# Fitting a nanobody to a strand and helix of a LytTR-type domain

This site poses a mixed chemical problem: an exposed strand offers backbone hydrogen bonds, while the side chains around it range from oily to charged. The target is an HTH LytTR-type domain-containing protein from Spirosomataceae. All structures and effects here come from a structure prediction model, and real binding may differ.

Target: MHKLRKNEPNEIIYLKADSNYTIFEFTNGEKDISGFTLKHHQEKPELKGFLRVNRAYLLNPKYIDRIIKQDSTFDIRLSDGTKTKVSRRRLQTIIPRAEKYSLFG

Starting nanobody: QVQLQESGGGLVQAGGSLRLSCAVSGIIFSAADMYWYRQAPGKQRELVAIIKVDGSTKYADSAKGRFTISRDNTKNTVYLQMDNLKPEDTAVYYCNAFLRIIEYWGQGTQVTVSS

A model of the two together, with the target as the first chain:
Amino acid sequence: MHKLRKNEPNEIIYLKADSNYTIFEFTNGEKDISGFTLKHHQEKPELKGFLRVNRAYLLNPKYIDRIIKQDSTFDIRLSDGTKTKVSRRRLQTIIPRAEKYSLFG
Amino acid sequence: QVQLQESGGGLVQAGGSLRLSCAVSGIIFSAADMYWYRQAPGKQRELVAIIKVDGSTKYADSAKGRFTISRDNTKNTVYLQMDNLKPEDTAVYYCNAFLRIIEYWGQGTQVTVSS
Repeated sequence: MHKLRKNEPNEIIYLKADSNYTIFEFTNGEKDISGFTLKHHQEKPELKGFLRVNRAYLLNPKYIDRIIKQDSTFDIRLSDGTKTKVSRRRLQTIIPRAEKYSLFG
Repeated sequence: QVQLQESGGGLVQAGGSLRLSCAVSGIIFSAADMYWYRQAPGKQRELVAIIKVDGSTKYADSAKGRFTISRDNTKNTVYLQMDNLKPEDTAVYYCNAFLRIIEYWGQGTQVTVSS
């Protein structure tokens, strides 16, 4: 299990479940792989504030770019262009968190 | 449920005019920035015009002087008046709304300009 570096949570865009492993995606394009599940990482205090949006993704709300509604589905687009699905029910929690970091026009 | 419904497309001869409409329901229209995009076959979708909540507008260079975006908050509708149409304007035109970090898309309306 890799220990997080100081200030590392601010550098994480998302964690992604891949079988029984978790992939960390960083702002600088680096990746890291953990032998622990996404649920295990979700419960860590240093990742408090990250948002579980589906079975596969735990997102840093700082890097949510926008939510795209298409037909009956919603996608979250991240700052690196990554998209993932989110349920309508979970949007109620996600929107205020993501708006905190949105750019003023 | 949220719906953006475009209308007013069709076939027109070069030099002609069309007025596109997009009726919006399920969001607070007066609080949304509204956009028109277009996409020609084999090309990337491109911005055509913006009208913001405060009424300010912006246009792509290809649209300046020929196209006018407007909105009617009492009818929850955004318009694109297209004058002096050219074959290059042939595309599917999409209505887009942005409100509270959420982007909504219409299904598009076809505009075909014959030479």

Numbering is sequential along each chain, with no antibody scheme applied. Initially, CDR3 residues I101 and E103 pair with the target strand's backbone, while E103 and R100 form salt bridges with target R66 and E99, respectively.

## 1. F98A+I102W+Y104E

How do these CDR3 substitutions affect the starting design?

Result: Predicted affinity is lower, so the start is retained. Originally, F98 meets target R66, I102 meets target I67 and I95, and Y104 meets target K69. The mutant cannot be placed reliably, and no substitution can be singled out.

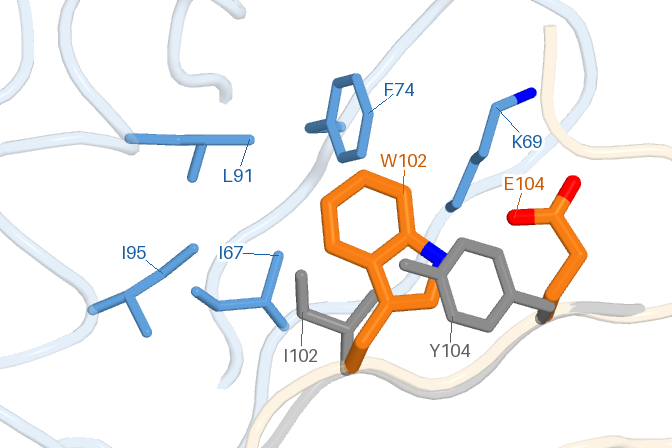
I102W+Y104E overlaid on the earlier pose near target I67, K69 and I95, with old side chains gray, new ones orange and target residues blue. Here and below, any dashes link polar atoms that lie close in one sampled model; the text goes by what most predictions agree on, which may be fewer bonds.

## 2. D33R+K58D+L99V

What follows from one substitution in each CDR?

Result: The mutant is predicted to bind better and becomes the best design so far. None of the old residues holds a steady target contact, and afterward only R33 grazes target G105. The contacts do not explain the gain.

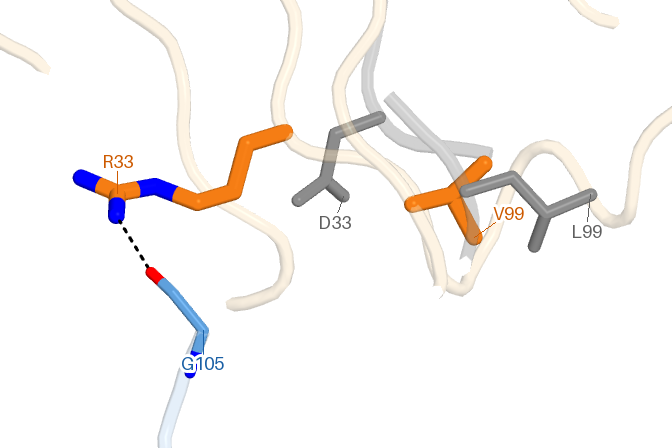
D33R+L99V with target G105.

## 3. R100G+I101L

What if CDR3 loses an arginine and reshapes the neighboring side chain?

Result: Predicted affinity rises, and both substitutions are kept. The pose shifts, and G100 replaces R100's salt bridge to target E99 with a backbone hydrogen bond. L101 keeps the backbone bond to target I67, adds one to A98, and trades contact with target R66 and E99 for I64, I67 and Y101. Binder I102 also gains target F74 and A98. Glycine's flexibility and leucine's shape may together seat the loop better.

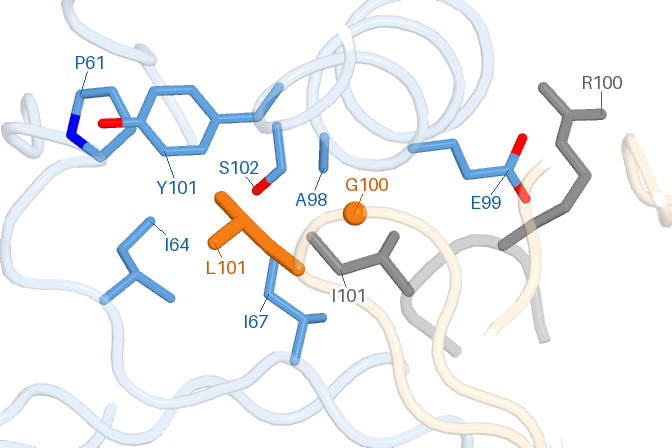
R100G+I101L among target I64, I67, A98, E99 and Y101.

## 4. G100D

How does aspartate compare with this glycine?

Result: Predicted affinity falls sharply. G100 bonds to target E99 through its backbone, whereas the mutant has no dependable pose. Aspartate may restrict the loop or repel that glutamate.

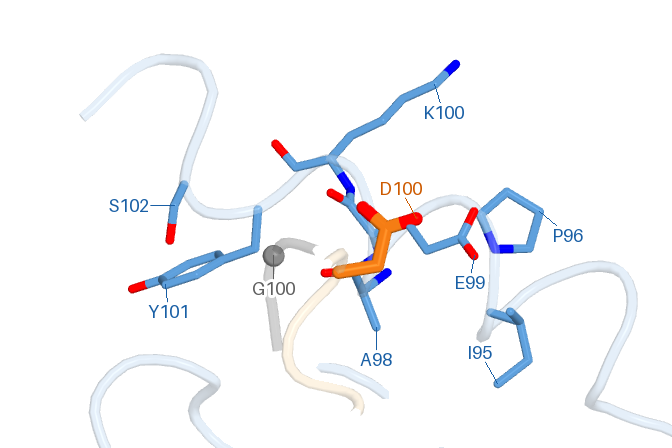
G100D overlaid on the earlier pose near target A98, E99 and K100.

## 5. Y104V

What does a small, branched residue do at the end of CDR3?

Result: The substitution is computed to be strongly unfavorable. Y104 lies against target K69 and hydrogen bonds to target E99. Valine cannot make that side-chain bond, which may matter in this design, but its placement is too uncertain to tell.

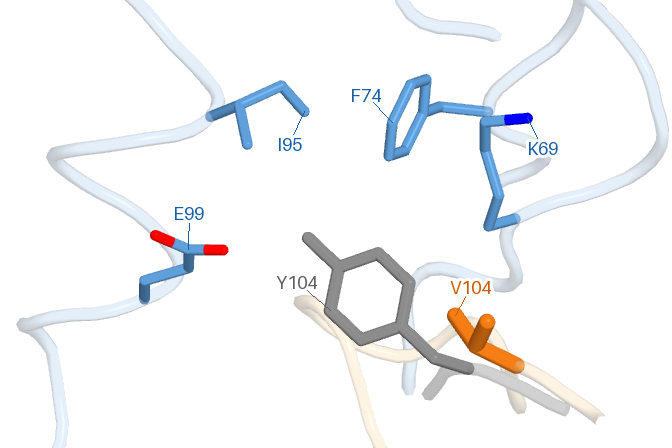
Y104V overlaid on the earlier pose near target K69, F74 and E99.

## 6. V53S+L101Y+E103D

What happens with a CDR2 serine, plus a new ring and a shorter acid in CDR3?

Result: This mutant is predicted to bind far worse, and its position is unresolved. V53 has no steady target contact. Tyrosine may crowd L101's place beside target I64 and A98, and aspartate may fall short of E103's salt bridge to target R66.

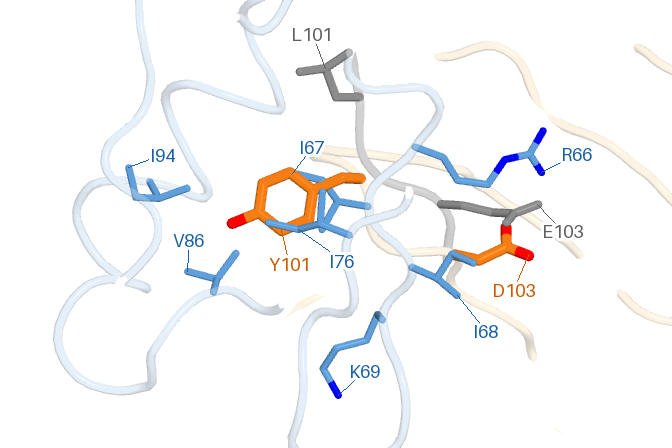
L101Y+E103D overlaid on the earlier pose near target R66, I67 and K69.

## 7. Y104W

How does a larger aromatic ring fare at binder position 104?

Result: Predicted affinity is much lower, and no convincing complex emerges. Tryptophan may fit poorly beside target K69, and it lacks the hydroxyl that tyrosine can offer target E99.

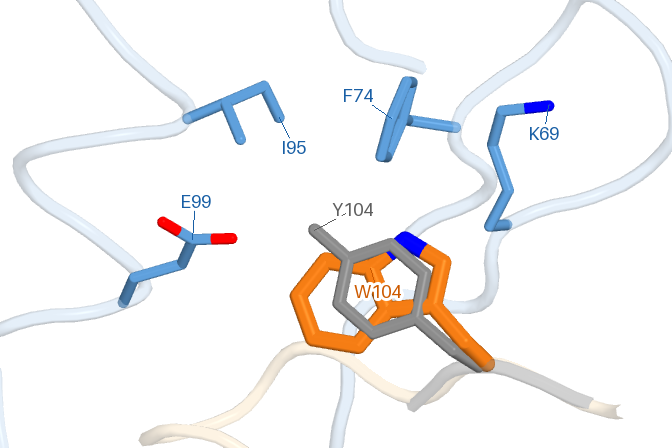
Y104W overlaid on the earlier pose near target K69, F74 and E99.

## 8. F98L+L101I+Y104Q

What if CDR3 gives up two rings and returns to isoleucine at 101?

Result: Predicted affinity falls. L98 and Q104 still touch target R66 and K69, but the pose shifts. Binder position 101 loses its backbone bond to target A98, position 104 its bond to target E99, and I102 its contacts with target F74, I95 and A98. New contacts along target I68 to Q70 apparently fail to compensate.

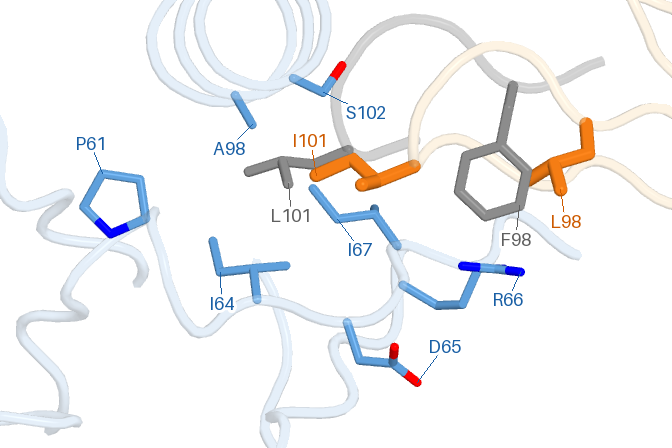
F98L+L101I beside target I64, R66, I67 and A98.

## 9. I102T+E103Q+Y104F

What comes of altering polarity at three consecutive CDR3 positions?

Result: The combination is computed to be highly unfavorable and yields no trustworthy pose. Threonine puts a hydroxyl where I102 meets target I67, F74 and I95. Glutamine removes the charge paired with target R66, and phenylalanine cannot hydrogen bond to target E99. Any of these could contribute.

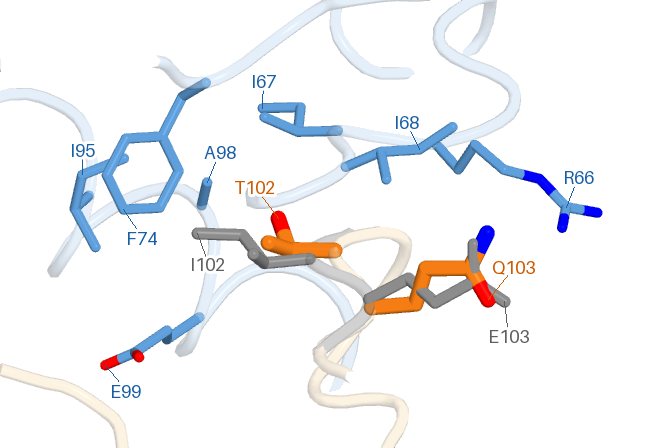
I102T+E103Q overlaid on the earlier pose near target R66, I67, F74 and I95.

## 10. F98I

How does isoleucine compare with phenylalanine at binder position 98?

Result: Predicted affinity is higher, and F98I is carried forward. Both residues touch target R66, but binder E103 now rests against that arginine as well as forming the salt bridge. Closer packing may outweigh the approach of binder R33's like charge.

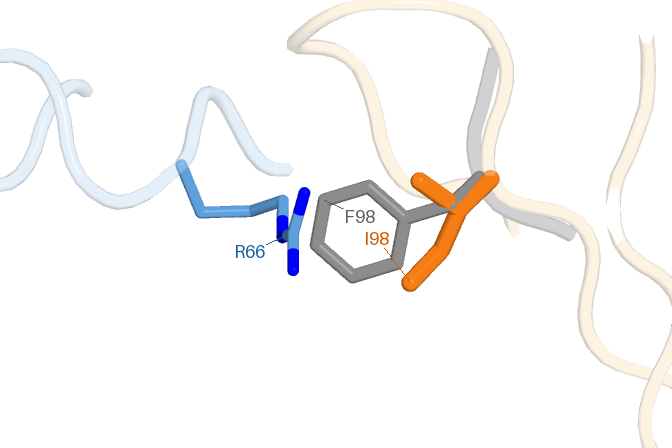
F98I beside target R66.

## 11. I98Y+E103V

What if both of those partners of target R66 change?

Result: Predicted affinity falls steeply, leaving no reliable pose. Valine cannot supply E103's salt bridge, and tyrosine restores bulk where I98 meets the arginine. Their effects cannot be separated.

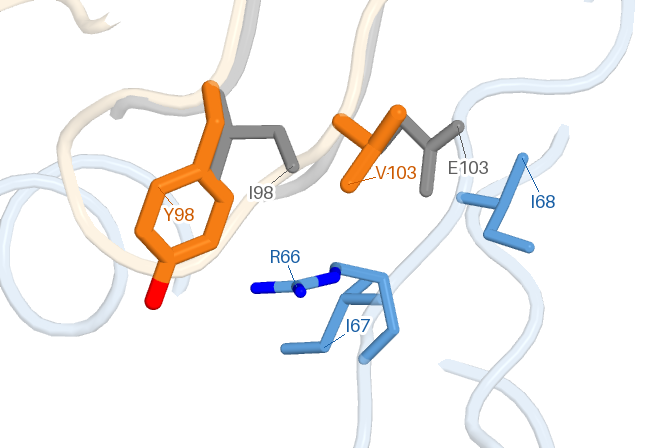
I98Y+E103V overlaid on the earlier pose near target R66, I67 and I68.

## 12. D58N+I98F

What happens when CDR2 loses a charge and phenylalanine returns to 98?

Result: The mutant is predicted to bind worse. Binder position 58 has no steady target contact either way. F98 still meets target R66, but E103 loses its added packing there, consistent with a reversal of mutant 10.

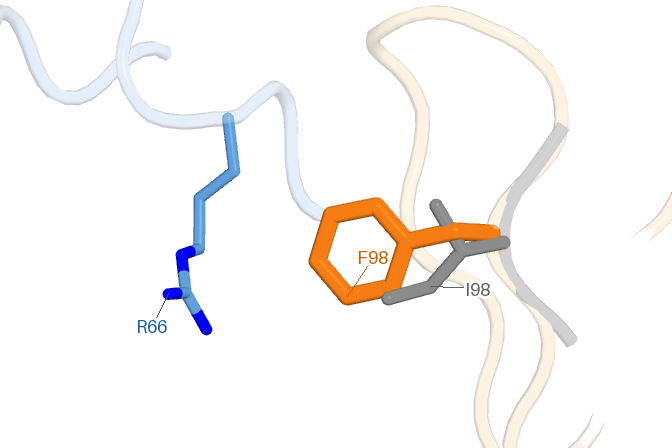
I98F beside target R66.

## 13. L101S+I102T

How do small hydroxyl-bearing residues fare in the middle of CDR3?

Result: Predicted affinity is far lower, and the binder's placement becomes uncertain. L101 and I102 cover target residues including I64, I67, F74 and A98, a nonpolar surface that serine and threonine probably suit poorly.

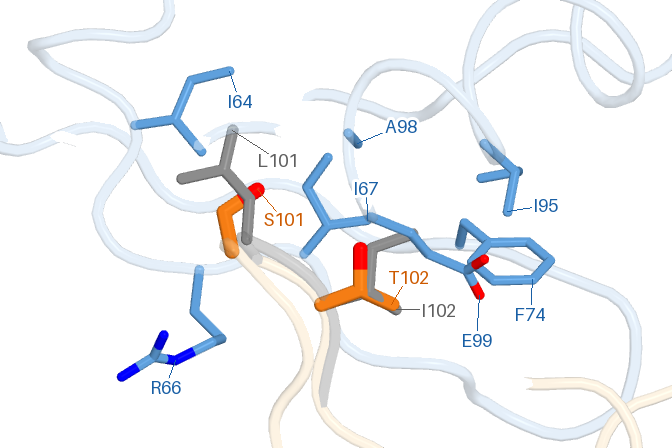
L101S+I102T overlaid on the earlier pose near target I64, I67, F74 and A98.

## 14. Y104V

What does this substitution do in the best design so far, which carries I98?

Result: It is computed to be favorable and is kept. V104 retains target K69 but gives up tyrosine's contacts with target F74 and E99. Framework V2 now reaches target K69 and F74, perhaps using the vacated space. Some loop contacts disappear, including G100's backbone bond to target E99. Only F98I distinguishes this mutant from mutant 5, so valine's effect appears to depend on the rest of the loop.

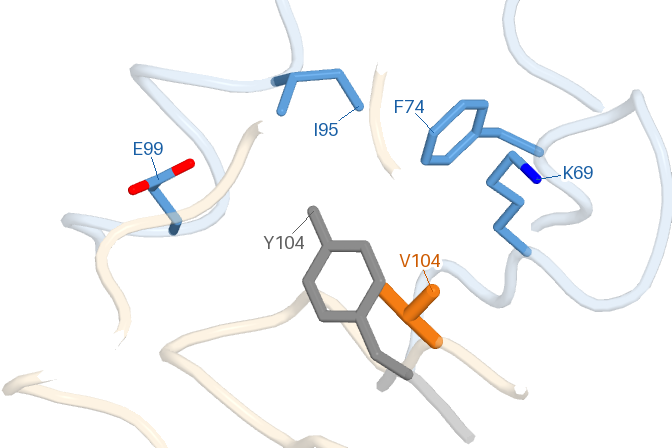
Y104V near target K69, F74 and E99.

## 15. V104E

What if an acid sits next to target K69?

Result: The mutant is predicted to bind much worse and has no credible pose. V104 rests against that lysine, probably along its hydrocarbon stem. Glutamate may pay more to shed water there than charge attraction returns.

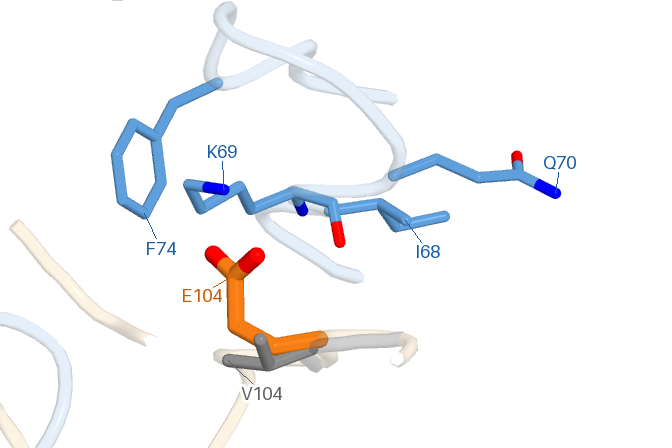
V104E overlaid on the earlier pose near target K69, Q70 and F74.

## 16. I27R+L101P+V104S

How does a CDR1 arginine combine with proline and serine in CDR3?

Result: Predicted affinity falls greatly, with no well-defined complex. I27 only brushes target E99, and V104 touches target K69. L101 bonds to the backbone of target I67 and A98, so proline's missing amide hydrogen is a plausible cause, though it is not tested alone.

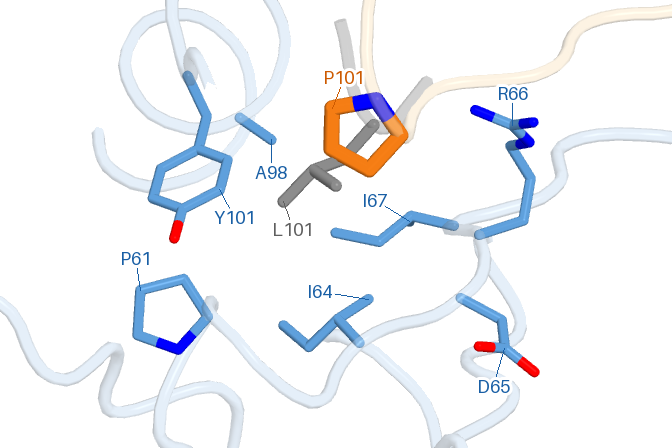
L101P overlaid on the earlier pose near target I64, I67 and A98.

## What this target wants from a binder

The best design overall is mutant 14, carrying D33R+K58D+F98I+L99V+R100G+I101L+Y104V. It is predicted to bind far better than the start, with a confidently modelled interface.

Final nanobody: QVQLQESGGGLVQAGGSLRLSCAVSGIIFSAARMYWYRQAPGKQRELVAIIKVDGSTDYADSAKGRFTISRDNTKNTVYLQMDNLKPEDTAVYYCNAIVGLIEVWGQGTQVTVSS

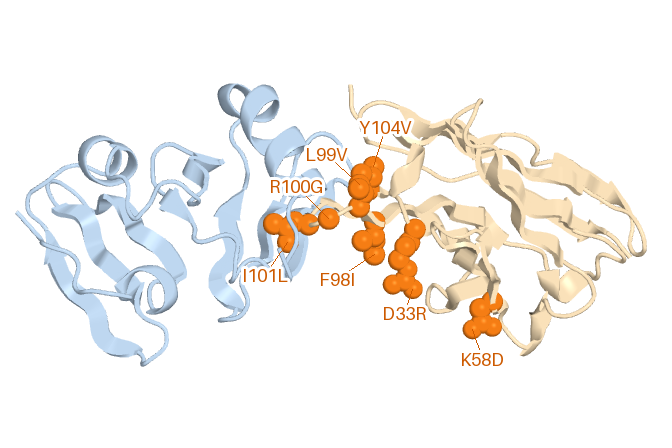
The final complex, with the target pale blue, the binder pale orange and side chains that differ from the start as orange spheres.

The predictions favor backbone pairing of binder L101, E103 and W105 with the target strand at I67 and K69, with L101 also bonding to target A98 in the helix. They favor aliphatic residues at binder 101 and 102 to cover the nonpolar surface between strand and helix, preceded by glycine at 100. Target R66 is best served by binder E103 together with I98. At binder 104, valine is preferred alongside I98, but tyrosine alongside F98.

The predictions disfavor aspartate at binder 100 and glutamate or tryptophan at 104. Mutants that replace E103, or put polar or aromatic residues at 101 or 102 or proline at 101, also have lower predicted affinity, although those substitutions appear only in combinations.